Scientist: The target is an RNA polymerase sigma-70 factor from Actinomycetes, possibly just one domain of it: MLRDVLGFHATEVAGMLGTSVDSVKSALKRARAGLRQAAYEAPAAGSPEEDALVAKFVRAWESADVDGLVALLTDDVFVSMPPMPFEYRGRDVVARFCACLFQAGRRFDLVPARANGQPAFGAYLRDPSGVRHGTGLYVLTLTADRIAAMTRFDDSVLPAFGLPPSLPATSSSGP

The starting minibinder is: SEEAKRLIAGLIYLFRQEFLPQAKEKEKGLAEARKMFRQLAPEASEEVLEEFMRQIEEIYDAL

A model of the two together, with the target as the first chain:
């Protein structure tokens, strides 16, 4: 009862109802508009260049390798978390953002997705039981061989991108 | 100030999304929240940190 009245679990997340596919698309359009350098040419979707960059990112993220992540960022990289009206800009603060995600031994499995034609992944946090809980969708805005922006959407968007709210603890075929 | 309010709101949002579901024990959650704040907002004043921590504690007290 008290949790429902305060609404911070269900209602506050649901109150961010702008997290549908259309809201994700609009937020990513705003993220591209936030790039300070002239329009960057992203690698073609599925190209060897995109695949190589994404693979390095995924490897570093799943290893909690903050230095490896930082090496992939532009100098003017930023993180945004729609619908919040601000961003964390700069390699140093983005590195600290990533370090926060990995604090206290937190580790993630990433499930690939595509959002607005951009590489994306559902981030699934491991718990002691081995179940992995969806925490959010991260969408990468790429330039050439670097990451220019990361846009984080809450876990409520995961079903709209064909991603489950959690992953099972074992490799069994489950229901 | 408006800057402080934006900062607190963003950090509360991140904590609720990323940490709260797996940090059910209050003392552990408060410690995680303080660490997150100092990592992301190291130049913020003690007053801003204390207001942030008060709001995090309020979240836990309502669980």
């Amino acid at each position: 009862m008290l949790r429902d009245v305060l609404g911070f679990h269900a209602t506050e997340v649901a109150g961010m109802l702008g997290t549908s596919v259309d809201s994700v698309k609009s937020a990513l359009k705003r993220a591209r508009a936030g790039l300070r350098q002239a329009a960057y040419e992203a690698p073609a979707a599925g190209s060897p260049e995109e695949d190589a960059l994404v693979a390095k990112f995924v490897r570093a993220w799943e290893s909690a390798d903050v230095d490896g992540l930082v090496a992939l960022l532009t100098d003017d990289v930023f993180v945004s978390m729609p619908p919040m009206p601000f961003e964390y800009r700069g390699r140093d603060v983005v590195a600290r953002f990533c370090a926060c995600l990995f604090q206290a031994g937190r580790r993630f499995d990433l499930v690939p997705a595509r959002a607005n034609g951009q590489p994306a992944f559902g981030a699934y946090l491991r718990d002691p039981s081995g179940v992995r809980h969806g925490t959010g969708l991260y969408v990468l805005t790429l330039t050439a061989d670097r990451i220019a922006a990361m846009t984080r959407f809450d876990d409520s968007v995961l079903p709209a991108f064909g991603l489950p709210p959690s992953l099972p603890a074992t490799s069994s075929s489950g229901p | 100030s408006e800057e402080a309010k934006r900062l607190i709101a963003g950090l509360i949002y991140l904590f609720r999304q990323e940490f709260l579901p797996q940090a059910k024990e209050k003392e552990k959650g408060l410690a995680e929240a303080r660490k997150m704040f100092r990592q992301l907002a190291p130049e913020a004043s003690e007053e801003v940190l204390e207001e942030f921590m008060r709001q995090i504690e309020e979240i836990y007290d309502a669980l």

All structures and binding effects here are computer predictions, not measurements.

What does Glu32Thr do in the binder's second helix?

Colleague: Predicted affinity rises. Glu32 hydrogen-bonds to the target's Gln103 through both backbone and side chain, whereas the shorter threonine only grazes it, so the contacts don't explain the gain. Thr32 is carried forward.

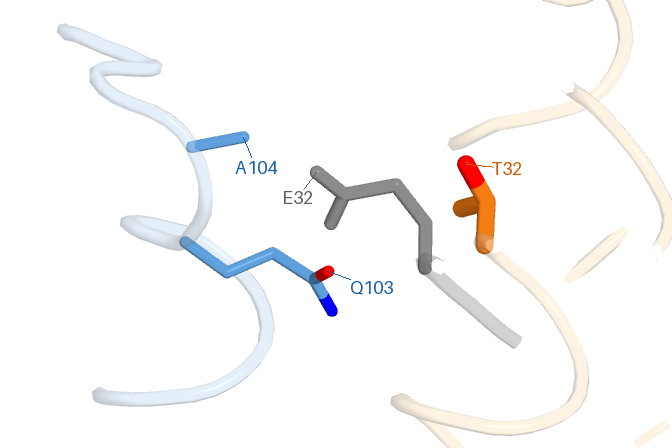
Glu32Thr near Gln103 and Ala104, with the old side chain gray, the new one orange and target residues blue. The close-ups each come from a single predicted structure, whose polar contacts are dashed; the discussion ignores those that don't recur across predictions.

Scientist: What about Arg16Glu/Glu18Asp/Phe19Tyr, in the first helix?

Colleague: That mutant ranks far lower, with no reliable binding pose. Arg16 has no lasting target contact, but Glu18 forms salt bridges with the target's Arg106 and Arg152, and Phe19 rests against Cys100, Gln103 and Arg106. Shortening the acid or adding a hydroxyl to the ring might disturb this patch, though neither is tested alone here.

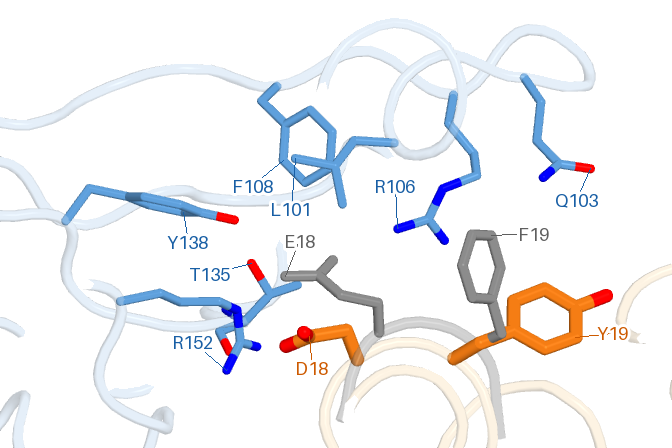
Glu18Asp and Phe19Tyr overlaid on the earlier pose, near Gln103, Arg106 and Arg152.

Scientist: And Gly10Phe, also in the first helix?

Colleague: Predicted affinity falls sharply. Gly10 only brushes the target's Met81, Met84, Phe86 and Tyr88, and the new ring packs against them. Covering hydrophobic surface usually helps, so these contacts don't account for the drop.

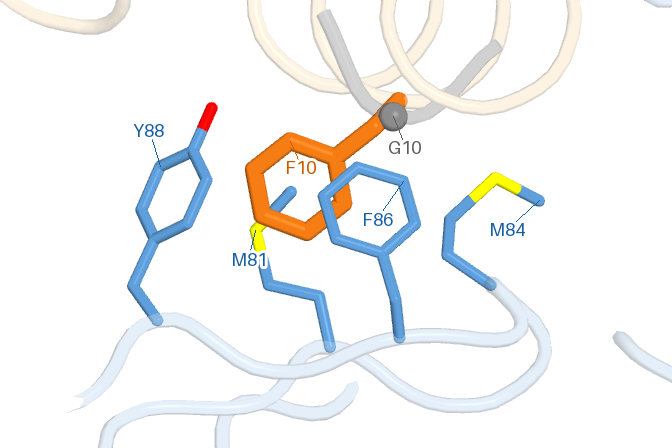
Gly10Phe with Met81, Met84, Phe86 and Tyr88.

Scientist: How does Phe19Ile/Met36Ile fare?

Colleague: It is computed to be strongly unfavorable, and no dependable pose emerges. The binder's Phe19 and Met36 both lie against the target's Cys100. Isoleucine branches close to the backbone and may lack the reach of either.

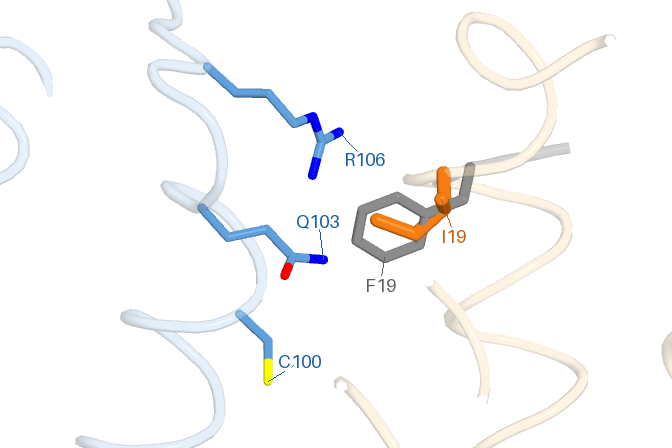
Phe19Ile with Cys100, Gln103 and Arg106.

Scientist: What happens with Lys5Glu/Gln39Met?

Colleague: The predicted effect is positive. Neither residue at binder position 5 holds a steady target contact. In the second helix, Met39 keeps the backbone hydrogen bond to the target's Arg96 and the packing on Cys100, and trades a hydrogen bond to Gln103 for contact with Ala99. A flexible nonpolar chain may suit that surface, though the charge reversal could also contribute. Both substitutions join the best design so far.

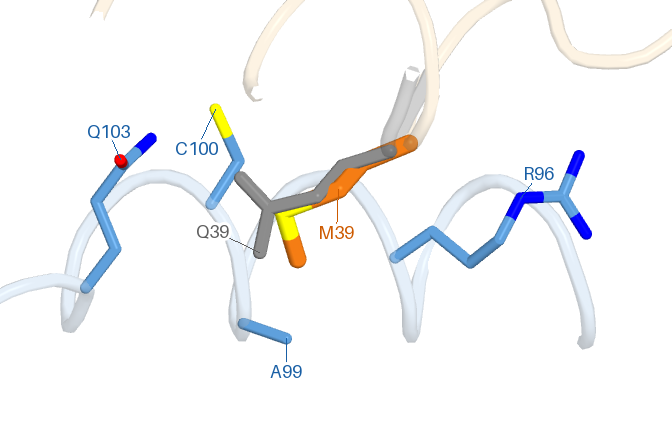
Gln39Met with Arg96, Ala99, Cys100 and Gln103.

Scientist: And Leu7Gln/Gly10Phe/Gln17Ser, along the first helix?

Colleague: This mutant ranks higher. Gln7 keeps leucine's contact with the target's Phe86 and adds a hydrogen bond to Tyr88. Phe10 now packs against Ser80 and Phe97 as well as Met81, Phe86 and Tyr88, and Ser17 hydrogen-bonds to Arg152, where glutamine only packed. The binder's Leu11 also gains contact with Tyr88, and its Tyr13 a hydrogen bond to Asp154.

Since Gly10Phe alone ranked far lower in the earlier background, the ring may need different neighbors to settle in. All three substitutions are carried forward.

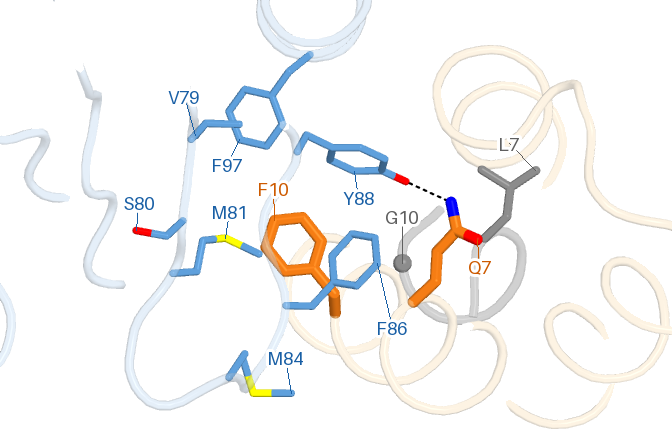
Gly10Phe and Leu7Gln with Ser80, Met81, Phe86, Tyr88 and Phe97.

Scientist: What comes of Tyr13Ile/Phe19Asp/Met39Gln?

Colleague: A large fall in predicted affinity, and no trustworthy pose. The mutant removes the Tyr13 ring from the target's Met81, Met84 and Asp154, puts a charge where Phe19 covered Cys100, and reverts Met39. Losing so much nonpolar surface at once is a plausible cause.

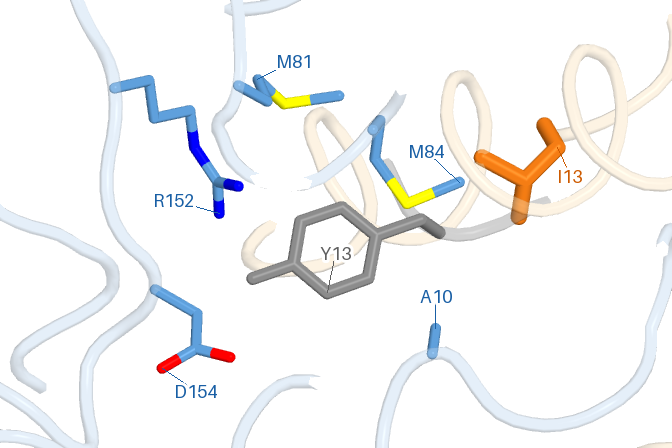
Tyr13Ile overlaid on the earlier pose, near Met81, Met84 and Asp154.

Scientist: How about Arg6Tyr/Thr32Val/Leu40Ala?

Colleague: It is computed to be unfavorable. Tyr6 keeps the target's Phe86, loses Pro85 and gains a backbone hydrogen bond to Tyr88, while Val32 grazes Gln103 as threonine did. In the second helix, Leu40 nestles among Tyr88, Arg96, Phe97 and Cys100, but alanine hardly reaches Arg96 and Cys100. That probably leaves a hydrophobic hollow unfilled.

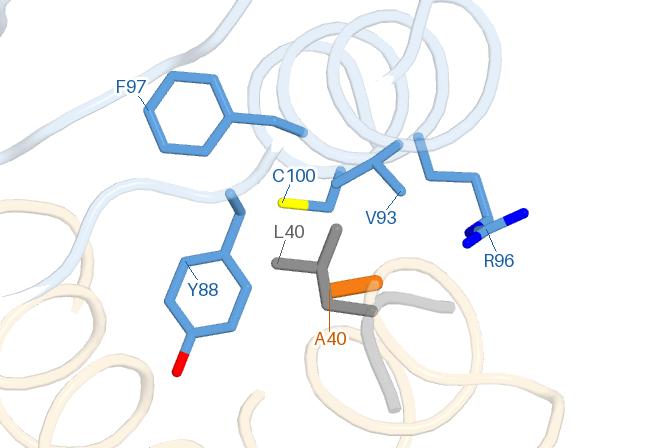
Leu40Ala with Tyr88, Val93, Arg96, Phe97 and Cys100.

Scientist: What does Glu18Phe do?

Colleague: The predicted effect is strongly negative. The ring packs against the target's Met81, Phe97, Leu101 and Arg152, but the salt bridges to Arg106 and Arg152 disappear. The binder also shifts, and its Arg6 and Gln7 lose Phe86. Extra packing apparently cannot replace a negative charge between those arginines.

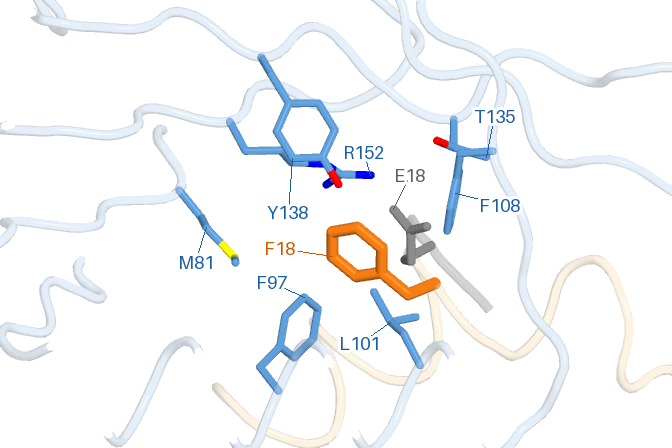
Glu18Phe with Met81, Phe97, Leu101 and Arg152.

Scientist: And Glu5Arg/Leu40Ala?

Colleague: It ranks lower. In the best design so far, Glu5 touches the target's Leu2, and arginine loses that contact. Ala40 again withdraws from Tyr88 and Phe97, and the binder's Leu11 loses Tyr88 too. Both mutants with Ala40 fall behind, which suggests leucine's bulk matters, although each carries other changes.

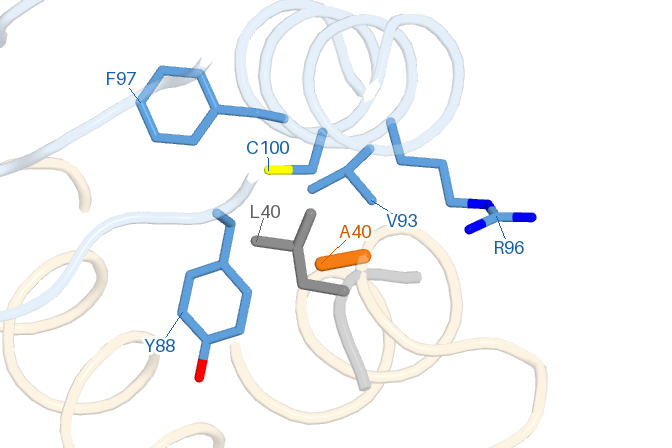
Leu40Ala beside Tyr88, Arg96, Phe97 and Cys100.

Scientist: What is the result of Arg16Thr/Lys35Ile?

Colleague: Predicted affinity is about unchanged. Arg16 skims the target's Thr11, and threonine skims its Ala14 instead. In the second helix, Ile35 gives up most of lysine's contact with Gln103. Both positions seem peripheral, and the best design so far stays.

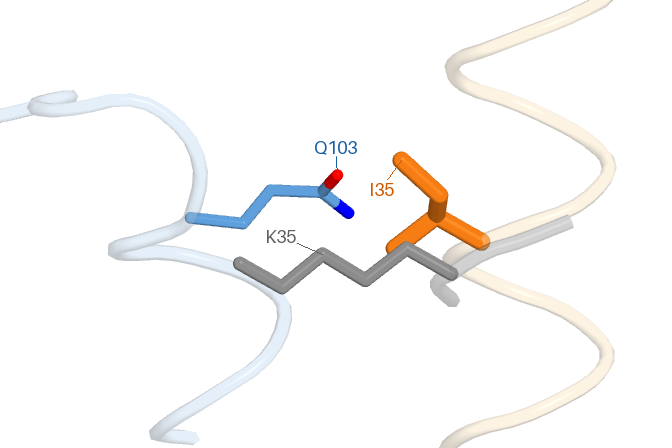
Lys35Ile beside Gln103.

Scientist: And Gln22Phe/Thr32Tyr?

Colleague: The mutant ranks about level. In the binder's loop, Phe22 keeps glutamine's contacts with the target's Leu125 and His133 and adds Thr135, while Tyr32 reaches Ala104. The rings seem to fit without offering an advantage, so neither is kept.

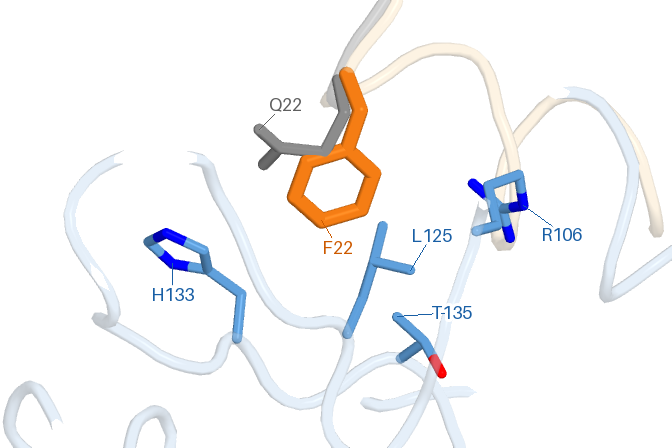
Gln22Phe with Arg106, Leu125, His133 and Thr135.

Scientist: What about Glu18Asp by itself?

Colleague: The predicted effect is neutral. Aspartate retains the salt bridges to the target's Arg106 and Arg152. It loses Leu101, which the binder's Phe19 picks up. Charge seems to matter more than length, and the earlier drop with Arg16Glu/Glu18Asp/Phe19Tyr may owe more to the other substitutions or that background. Glu18 stays.

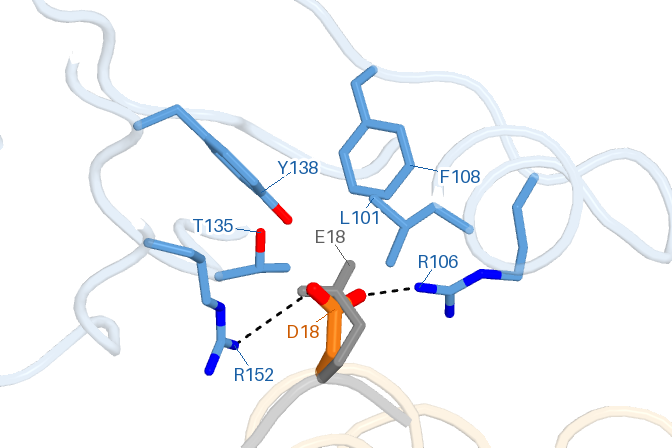
Glu18Asp with Leu101, Arg106, Tyr138 and Arg152.

Scientist: How does Tyr13His/Met39Val compare?

Colleague: Predicted affinity holds roughly steady. His13 still lies against the target's Met81, Met84 and Asp154, without the hydrogen bond. Val39 keeps its backbone bond to Arg96 and packs there instead of on Ala99 and Cys100. Neither tyrosine's hydroxyl nor methionine's reach looks essential.

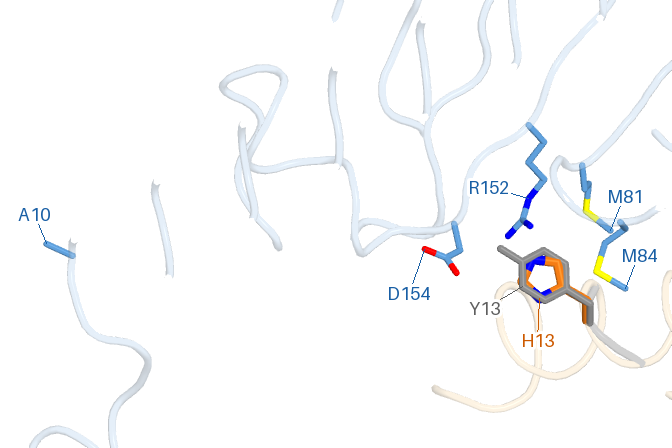
Tyr13His with Met81, Met84, Arg152 and Asp154.

Scientist: And Arg16Lys/Glu18Asp/Met39Ile?

Colleague: That combination is computed to be highly unfavorable. Lys16 hydrogen-bonds to the target's Thr11, Asp18 keeps the salt bridges and bonds to Tyr138, and Ile39 packs against Arg96, Cys100 and Gln103. Those local contacts don't explain the drop. Farther away, however, Gln7 loses Phe86 and Tyr88, and the binder's Leu11 loses Tyr88, so the first helix may sit less well.

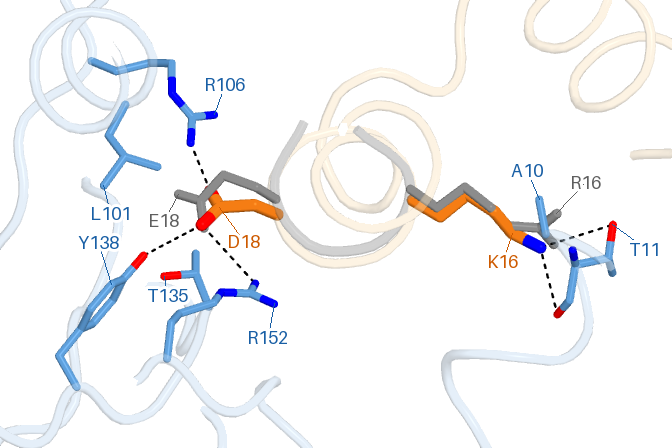
Glu18Asp and Arg16Lys with Thr11, Arg106, Tyr138 and Arg152.

Scientist: What does Tyr13Glu do?

Colleague: It leaves the ranking much as it was. Glutamate still packs against the target's Met81 and Met84, but replaces the hydrogen bond to Asp154 with a nearby like charge. The contacts don't reveal why that is tolerated, but a ring appears optional here.

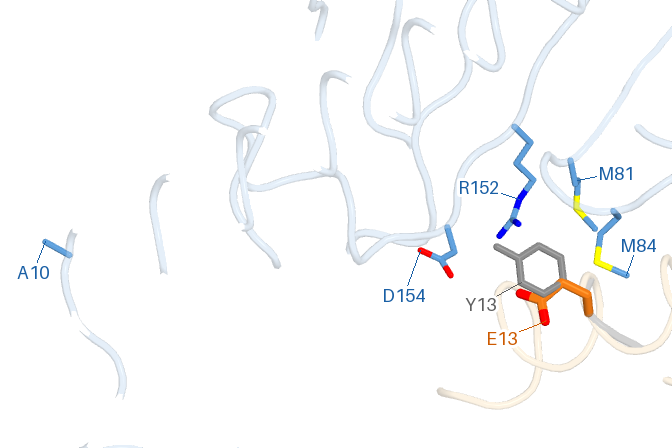
Tyr13Glu near Met81, Met84 and Asp154.

Scientist: And Glu5Gln?

Colleague: There is no real change in predicted affinity. Glutamine loses the target's Leu2 and lightly touches its Leu6, while the binder's Arg54 ends up near the target's Arg3. The negative charge at position 5 seems dispensable, though Glu5 remains.

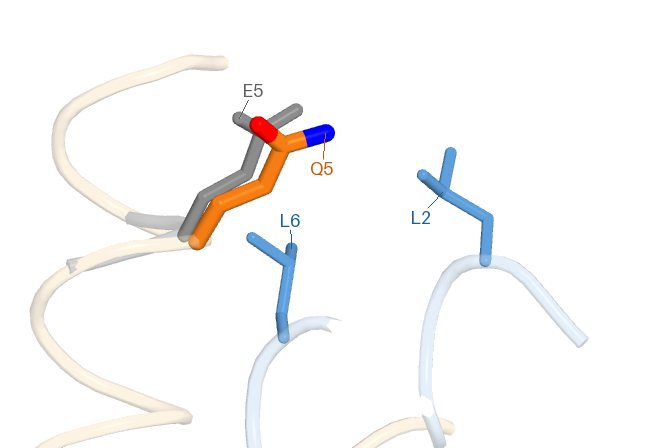
Glu5Gln with the target's Leu2 and Leu6.

Scientist: What happens with Leu11Tyr/Glu18Lys/Leu40Ile?

Colleague: Predicted affinity falls steeply, and the pose becomes uncertain. Lysine would bring a positive charge to the target's Arg106 and Arg152, where repulsion is likely. The binder's Leu11 and Leu40 both pack against Tyr88, so reshaping them could contribute too.

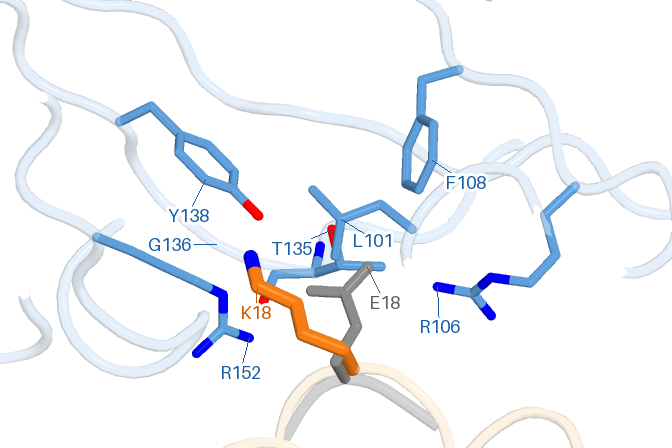
Glu18Lys overlaid on the earlier pose, near Arg106, Tyr138 and Arg152.

Scientist: And Glu5Lys/Gln7Leu/Thr32Glu?

Colleague: Those reversions rank much lower. Lys5 merely brushes the target's Leu6, and Glu32 finds no stable partner. Leu7 keeps Phe86 but cannot make glutamine's hydrogen bond to Tyr88. Along the same helix, Phe10 loses Phe97, Leu11 loses Tyr88 and Tyr13 loses packing on Asp154. That fits the idea that Gln7 helps seat Phe10, without isolating it.

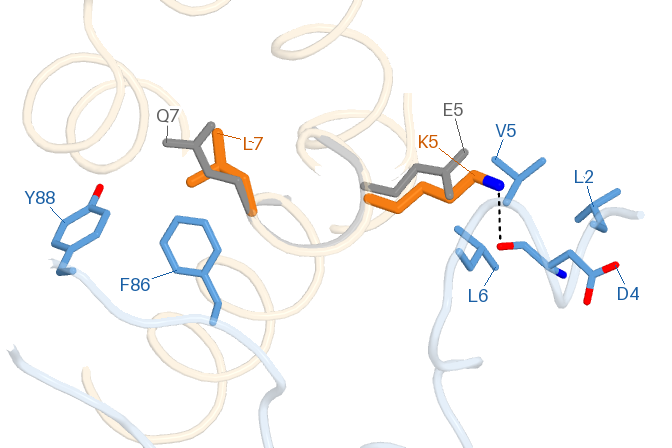
Gln7Leu and Glu5Lys with the target's Leu2, Leu6, Phe86 and Tyr88.

Scientist: Which design is best overall?

Colleague: The one carrying Lys5Glu/Leu7Gln/Gly10Phe/Gln17Ser/Glu32Thr/Gln39Met. It ranks far higher than the start, with a confidently predicted interface. Its sequence is: SEEAERQIAFLIYLFRSEFLPQAKEKEKGLATARKMFRMLAPEASEEVLEEFMRQIEEIYDAL

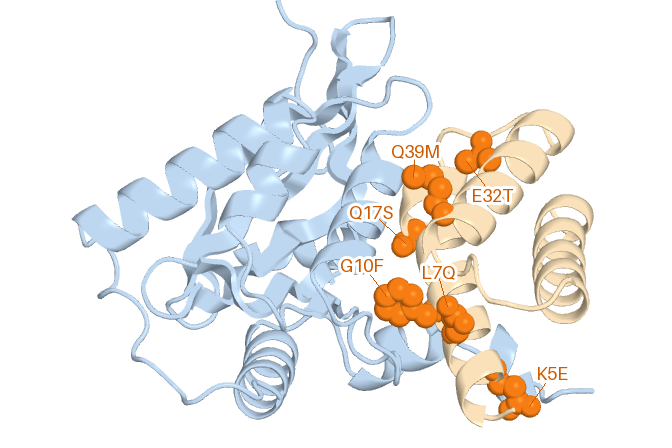
The final complex, with the target pale blue, the binder pale orange and side chains that differ from the start as orange spheres.

Scientist: So what does this target want from a binder?

Colleague: The predictions favor an acid at binder position 18, either glutamate or aspartate, facing the target's Arg106 and Arg152. They also favor nonpolar cover from both helices: Leu14 on Met81 and Phe97, Phe19 and Met36 on Cys100, and Leu40 among Tyr88, Arg96 and Phe97. Phe10 is favored in company with the polar Gln7 and Ser17, which hydrogen-bond to Tyr88 and Arg152. Threonine is preferred to glutamate at 32, while binder positions 5, 13, 16, 22, 35 and 39 accept some variety.

The predictions argue against removing or reversing the charge at 18, and against adding the ring at 10 without its neighbors. On the evidence of combined substitutions only, they also discourage replacing Phe19, shrinking Leu40 or loosening the first helix's hold on the target's Phe86 and Tyr88.